User: What is the target? Here are the starting sequences.

Target: MIPKTLPPLLRSCWIKLNATFQNKVSKIGLTPDQYTALRWLMELERKTITQKDLKRLMFTDANTIAALVKRMEKHGLIERSRHPFDQRKKILKATAKGRRLYQRGREIAENLEQSLLQGFSPEEKNDFIRILMKANYYFSTESTED

Binder: MRSRSEIRKEIDEIVLRTIDNLGRITKEDFSRLLDLLIELARTDDSEEGRRLAEFLAKVKAEGGPTQDFLIALLETANLFNSEKIFFMAQHFGR

Computed backbone of the complex, before any changes:
């Protein structure tokens, strides 16, 4: 049965997409969250990225991100070091292994997106992405100013 | 000096236009956005705010959405605890 309201529609789309992605990236030794973390570390390669930064980028809590980082470190995907100007902060970087698996994961992600949207016209794909970005922005909140 | 709310309203307009362009910011909007972020950073009376304003000026001089742009958006979002600025870092920084 197709959900008739916005929350069930969004949830089912995400679950289906994530399940397919998980199936594909598990074959190269990654989980979807590990891929996402690596993507951010690669995109922010010139910045000192802390665990707190990654938590925020991944929309998760402190315990979840800590467990993810610990597991990724154990599996040789990332490494931790002390922040050069604040020894209390730890910075994260992808290892050579992590970078290599990210590149394979990125190809999988791009191919999956192309496959899943194959039934849409180019205009429909653009509208879908644009509307999702707009909704995400409207769901965002702002701190009080003044 | 304008209020943060007034600055944010102009930022919203740029963000909505950029979303209509599938997250690809124009050169004109990039330049204006960086001006607005510098103005916003200057409303923060701290060393961190002043350093951020200097970094944002450097990013503006680079003339396009680079990795430094993504970093600047993240630093601005963190300083002002702004989910909307964070959105830009997630979707406009390439």

Reply: It is a MarR-type helix-turn-helix protein from Verrucomicrobiota, paired here with a 94-residue helical minibinder. All the structures and outcomes we discuss come from a computational model, so they are plausible but experimentally unconfirmed.

User: Where does the binder sit?

Reply: Its helix 4 lies along a charged stretch of the target that includes Glu43, Arg46, Lys47, Asp53 and Arg56. Helix 1 meets the target's C-terminal helix around Lys134 and Tyr137. Helix 5 bridges these regions, reaching the target's Trp40, Leu57, Phe59 and Met133, and its tail near Thr141. The starting design is our initial reference, and any design that outdoes the reference replaces it.

User: What does F86Y do in helix 5?

Reply: Predicted affinity is about unchanged, so the reference stays. The binder's Phe86 rests against the target's Arg56 and Leu57, while tyrosine keeps only Arg56. Nearby, the binder's Leu74 picks up Leu57, and Asn81 replaces Ser82 in hydrogen bonding to Arg56. These exchanges may cancel out.

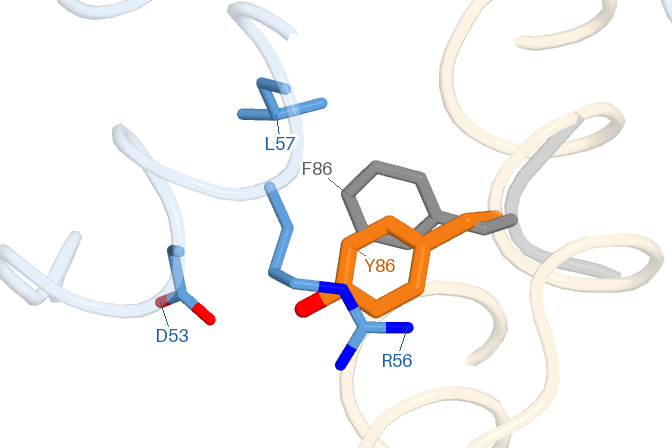
F86Y beside the target's Asp53, Arg56 and Leu57, with the old side chain gray, the new one orange and target residues blue. Here and below, any dashes link polar atoms that lie close in one sampled model; a bond that most other predictions lack is treated as absent in the text.

User: And A89E, in the same helix?

Reply: It comes out far behind in the prediction and is dropped. The binder's Ala89 only grazes the target's Trp40. With glutamate, the model cannot place the binder reliably, so its contacts are unknown. A charge may be unwelcome beside this hydrophobic surface.

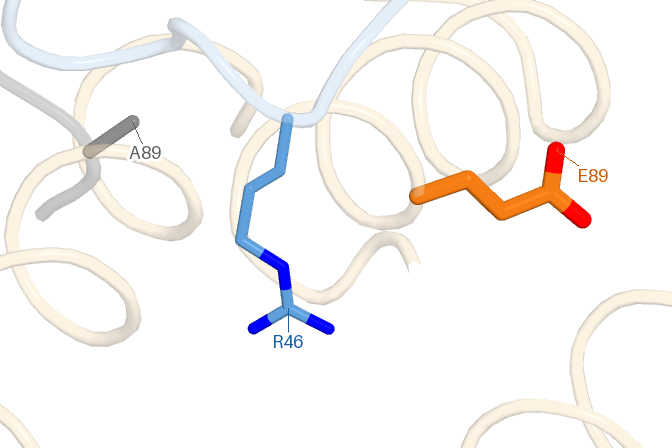
A89E laid onto the earlier design's pose, with the target's Arg46.

User: What about A89V?

Reply: Predicted affinity rises, and this design becomes the reference. Valine settles against the target's Trp40, which alanine hardly reaches, so its added methyl groups probably fill spare hydrophobic space. The binder's Phe86 also gains the target's Phe59, and Leu16 gains Tyr137, although Phe92 loses Met133.

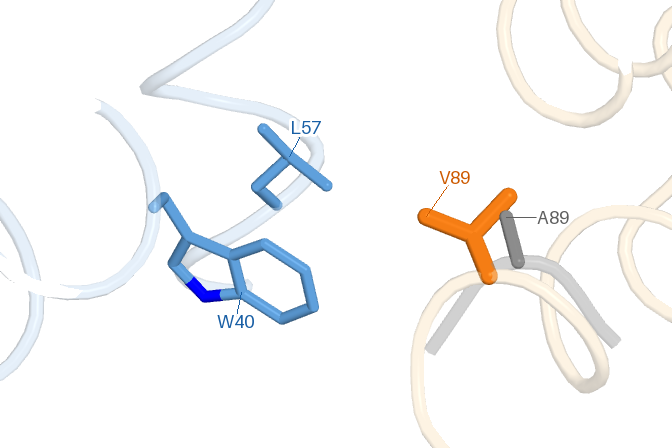
A89V with the target's Trp40 and Leu57.

User: How does G93V fare, in the binder's terminal loop?

Reply: It finishes level in the prediction and is not kept. Neither glycine nor valine makes lasting contact with the target. The binder's Arg94 gains a salt bridge to the target's Glu43 while Leu70 loses touch with Leu44, to no apparent net effect.

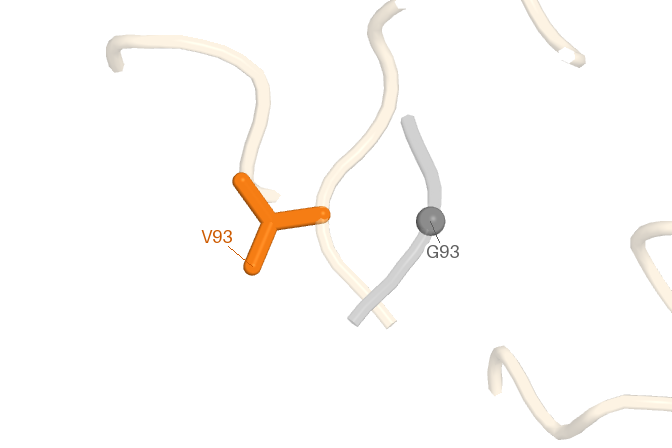
G93V, with no target residue near enough to be drawn.

User: Suppose L70F in helix 4 is paired with V89I.

Reply: The pair is predicted to leave binding much the same, so the reference stands. Isoleucine at binder position 89 leans on the target's Trp40 just as valine does. At position 70, leucine sits against the target's Leu44, but phenylalanine merely brushes it. The extra bulk seems tolerated, though opposing effects could be hidden in the pair.

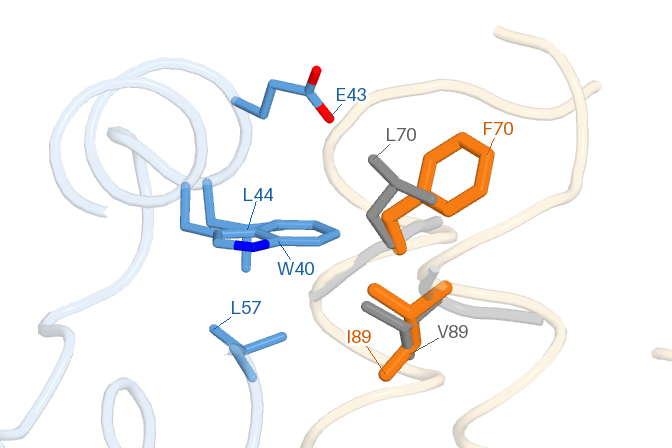
V89I and L70F with the target's Trp40, Glu43, Leu44 and Leu57.

User: What happens with R8H in helix 1 and Q90W in helix 5?

Reply: Predicted affinity falls sharply, and both are discarded. The binder's Arg8 forms a salt bridge with the target's Glu142, whereas the shorter, mostly neutral histidine makes no steady contact. Tryptophan retains Gln90's contacts with the target's Trp40 and Phe59 but loses its hydrogen bond to the Leu57 backbone. Either polar loss could be responsible.

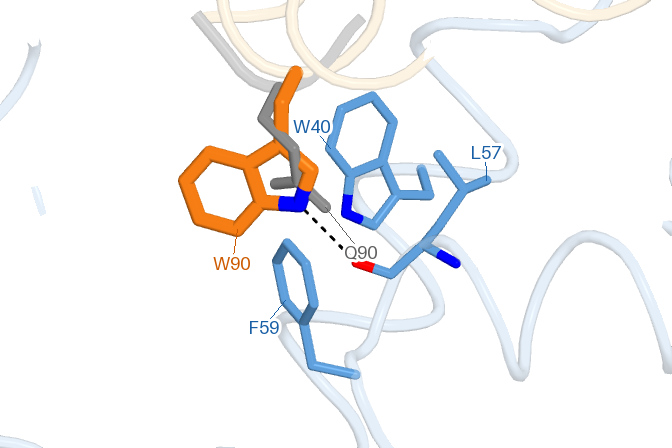
Q90W with the target's Trp40, Leu57 and Phe59.

User: And F86I together with G93V?

Reply: This design comes out ahead in the prediction, and both mutations enter the reference. The binder's Phe86 touches the target's Arg56, Leu57 and Phe59, while isoleucine touches only Arg56. However, the binder's Val89 now reaches Leu57, Asn81 hydrogen bonds to Arg56, and Glu83 forms a backbone-to-backbone bond with Thr141, though some contacts elsewhere lapse.

Val93 still has no steady partner, and G93V alone was neutral, so F86I is the likelier cause. Replacing the ring with a smaller side chain may let its neighbors seat better.

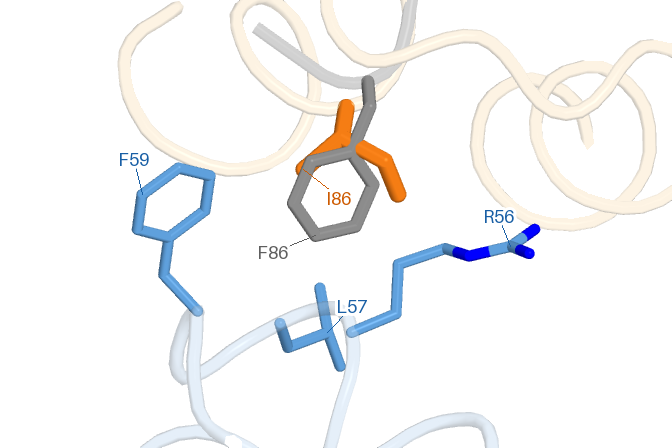
F86I with the target's Arg56, Leu57 and Phe59.

User: What does I71A do in helix 4?

Reply: It is predicted to impair binding, so Ile71 stays. The binder's isoleucine lies against the target's Arg46 and Lys47, but alanine reaches only Lys47. Those charged residues have long hydrocarbon stems, which a larger nonpolar side chain probably covers better.

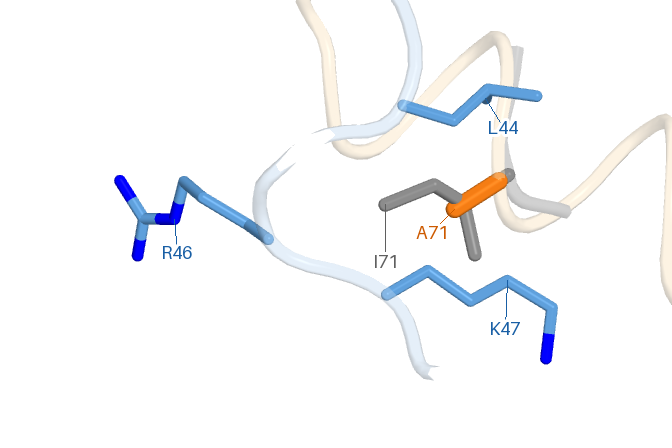
I71A with the target's Leu44, Arg46 and Lys47.

User: How about L74E, a turn further along?

Reply: Predicted affinity falls, and the reference is unchanged. The binder's Leu74 nestles among the target's Lys47, Asp53 and Leu57. Glutamate gains a salt bridge to Lys47, but loses Leu57 and brings negative charge close to Asp53. The binder's Ala77 also loses its backbone hydrogen bond to Arg56. The new ion pair apparently cannot repay those costs.

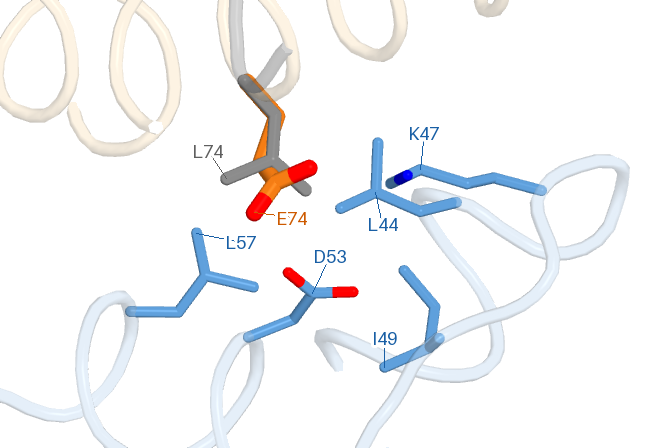
L74E with the target's Leu44, Lys47, Ile49, Asp53 and Leu57.

User: What of F80L, at the end of helix 4, with E83A in helix 5?

Reply: The prediction puts this design far behind, and neither mutation is kept. Binder position 80 only skims the target's tail with either side chain. Glu83, in contrast, touches the target's Phe59 and Ser140 and hydrogen bonds to both the side chain and backbone of Thr141. Alanine holds none of these. That makes E83A the stronger suspect, although this design cannot separate the two.

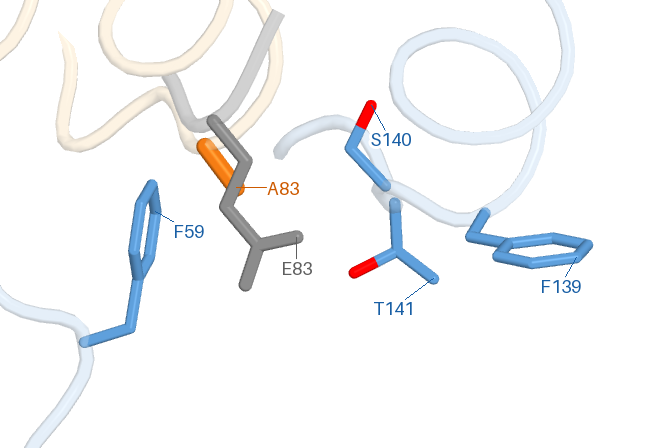
E83A with the target's Phe59, Phe139, Ser140 and Thr141.

User: And S82R with K84L, around the start of helix 5?

Reply: Together they are predicted to impair binding severely, so the reference holds. The binder's Ser82 hydrogen bonds to the target's Glu142, while arginine gives that up and sits against the like-charged Arg56. Leucine at binder position 84 keeps lysine's contact with Tyr137 but loses Glu142. Repulsion and a looser hold on the target's tail could both contribute.

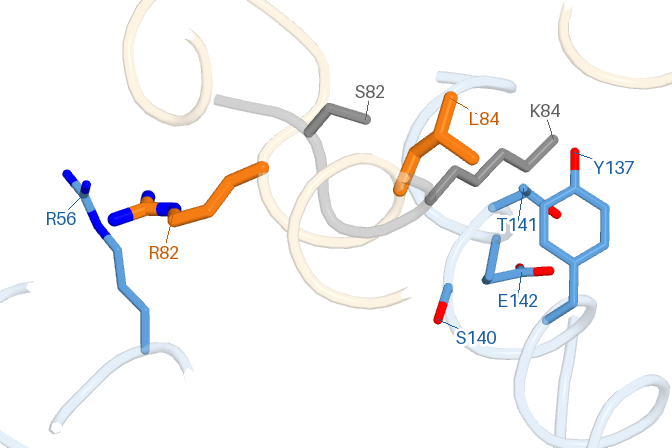
S82R and K84L with the target's Arg56, Tyr137, Ser140, Thr141 and Glu142.

User: What does E83L do by itself?

Reply: Predicted affinity drops steeply, and Glu83 is retained. Leucine still meets the target's Phe59, but the contact with Ser140 and the hydrogen bonds to Thr141 vanish. The binder's Phe87 also slips away from the target's Met133 and Tyr137. Glutamate thus appears to be a polar anchor that hydrophobic bulk cannot replace, which fits the design containing E83A too.

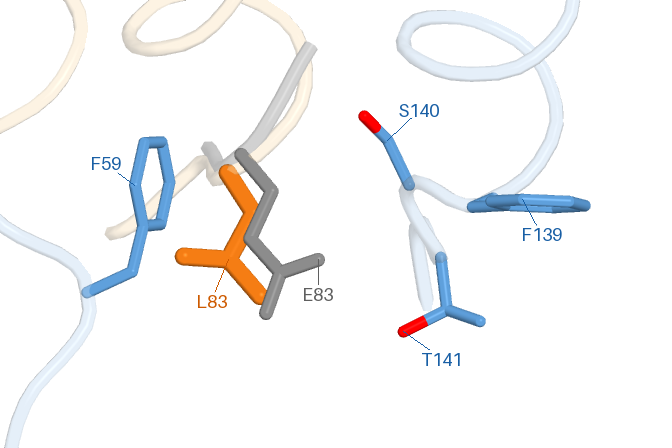
E83L with the target's Phe59, Phe139, Ser140 and Thr141.

User: How does V15A fare in helix 1?

Reply: Predicted affinity hardly moves, and the reference keeps valine. Both side chains touch the target's Tyr137, so a single methyl group seems sufficient at this binder position.

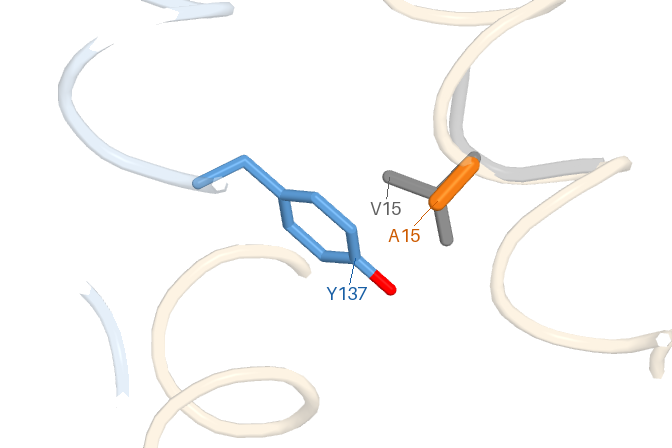
V15A with the target's Tyr137.

User: What about L70K with I71V in helix 4?

Reply: The pair comes out behind in the prediction and is set aside. At binder position 70, lysine trades leucine's contact with the target's Leu44 for a salt bridge to Glu43. Valine at 71 keeps Lys47 but loses Arg46, as alanine did, and the binder's Glu75 loses its salt bridge to Lys47. Reduced nonpolar coverage is a plausible cause, but neither mutation can be singled out.

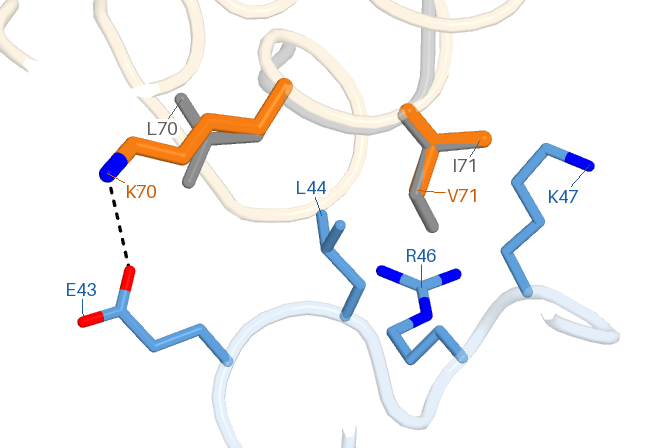
I71V and L70K with the target's Glu43, Leu44, Arg46 and Lys47.

User: And L74N?

Reply: The model predicts weaker binding, so Leu74 remains. Asparagine hydrogen bonds to the target's Asp53 but gives up leucine's contacts with Lys47 and Leu57. As with glutamate, the binder's Leu70 loses Leu44 and Ala77 loses its bond to Arg56. Since an uncharged replacement also falls short, lost hydrophobic packing is a better shared explanation than repulsion.

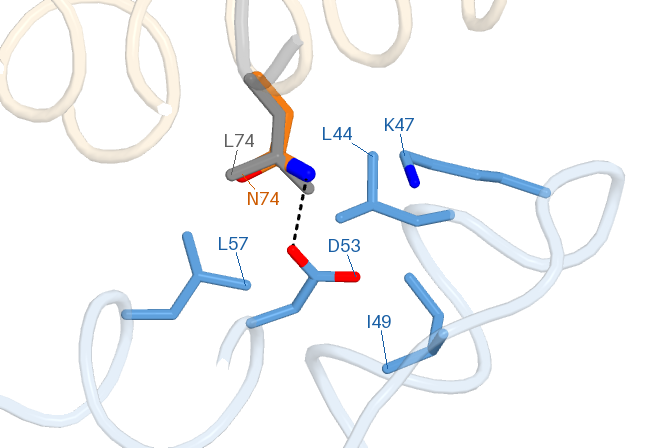
L74N with the target's Leu44, Lys47, Ile49, Asp53 and Leu57.

User: What does F87M do in helix 5?

Reply: It lowers predicted affinity and is not adopted. The binder's Phe87 lies against the target's Met133, Asn136 and Tyr137. Methionine keeps the latter two but swaps Met133 for Phe59, and the binder's Val89 loses Leu57. A flat, rigid ring may fit this helix surface better than a flexible chain.

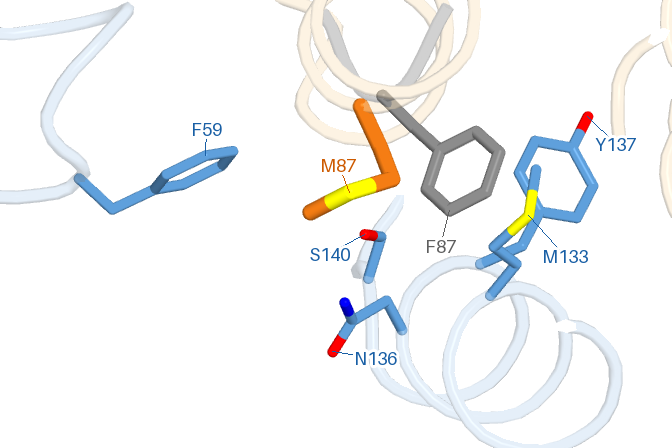
F87M with the target's Phe59, Met133, Asn136, Tyr137 and Ser140.

User: And L16F in helix 1?

Reply: The prediction is roughly a tie, leaving the reference in place. Phenylalanine preserves leucine's contact with the target's Lys134 and adds Tyr137. The contacts do not explain why this brings no gain.

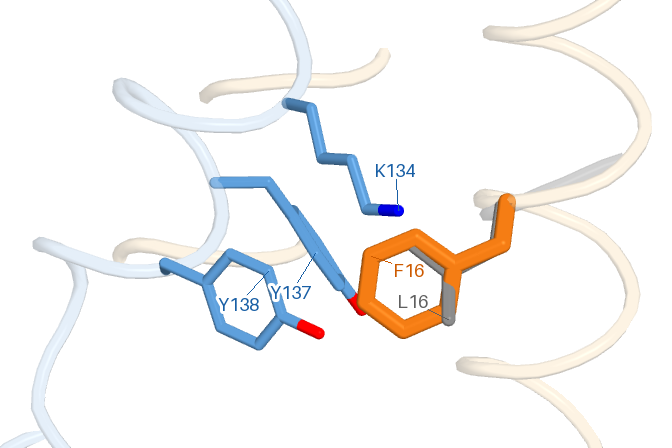
L16F with the target's Lys134, Tyr137 and Tyr138.

User: Which design is best overall?

Reply: The one carrying F86I, A89V and G93V. It comes out far ahead of the start in the prediction, and its interface is modelled with confidence.

Its sequence is: MRSRSEIRKEIDEIVLRTIDNLGRITKEDFSRLLDLLIELARTDDSEEGRRLAEFLAKVKAEGGPTQDFLIALLETANLFNSEKIIFMVQHFVR

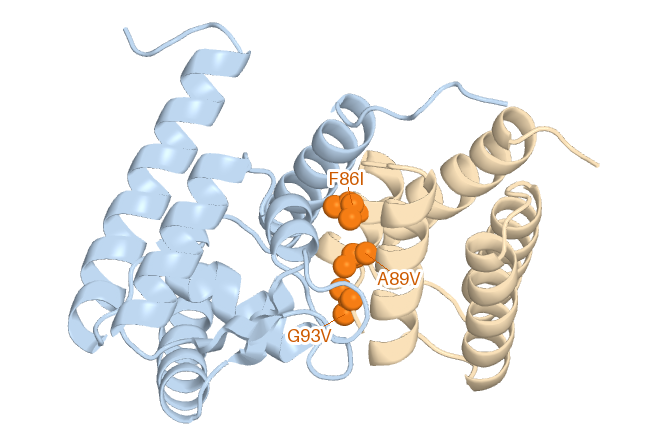
The whole final complex, with the target pale blue, the binder pale orange and side chains that differ from the start as orange spheres.

User: So what does this target want from a binder?

Reply: In helix 5, the predictions favor glutamate at 83 to hydrogen bond with the target's Thr141, and phenylalanine at 87 against Met133 and Tyr137. They also favor a branched hydrophobic residue such as valine at 89 beside Trp40, and probably isoleucine over an aromatic ring at 86. In helix 4, they favor Ile71 across the target's Arg46 and Lys47, and Leu74 reaching Leu57.

The binder's Arg8, Ser82 and Lys84 near the target's Glu142, and Gln90 at the Leu57 backbone, look worth keeping, though they were changed only in pairs. Binder positions 15, 16 and 93 tolerate the substitutions tried.

The predictions argue against removing the polar anchor at 83, placing glutamate at 89, shrinking 71 or making 74 polar, and more tentatively against positive charge beside the target's Arg56. Even where this target looks charged, they favor keeping nonpolar packing over trading it for a new salt bridge or hydrogen bond.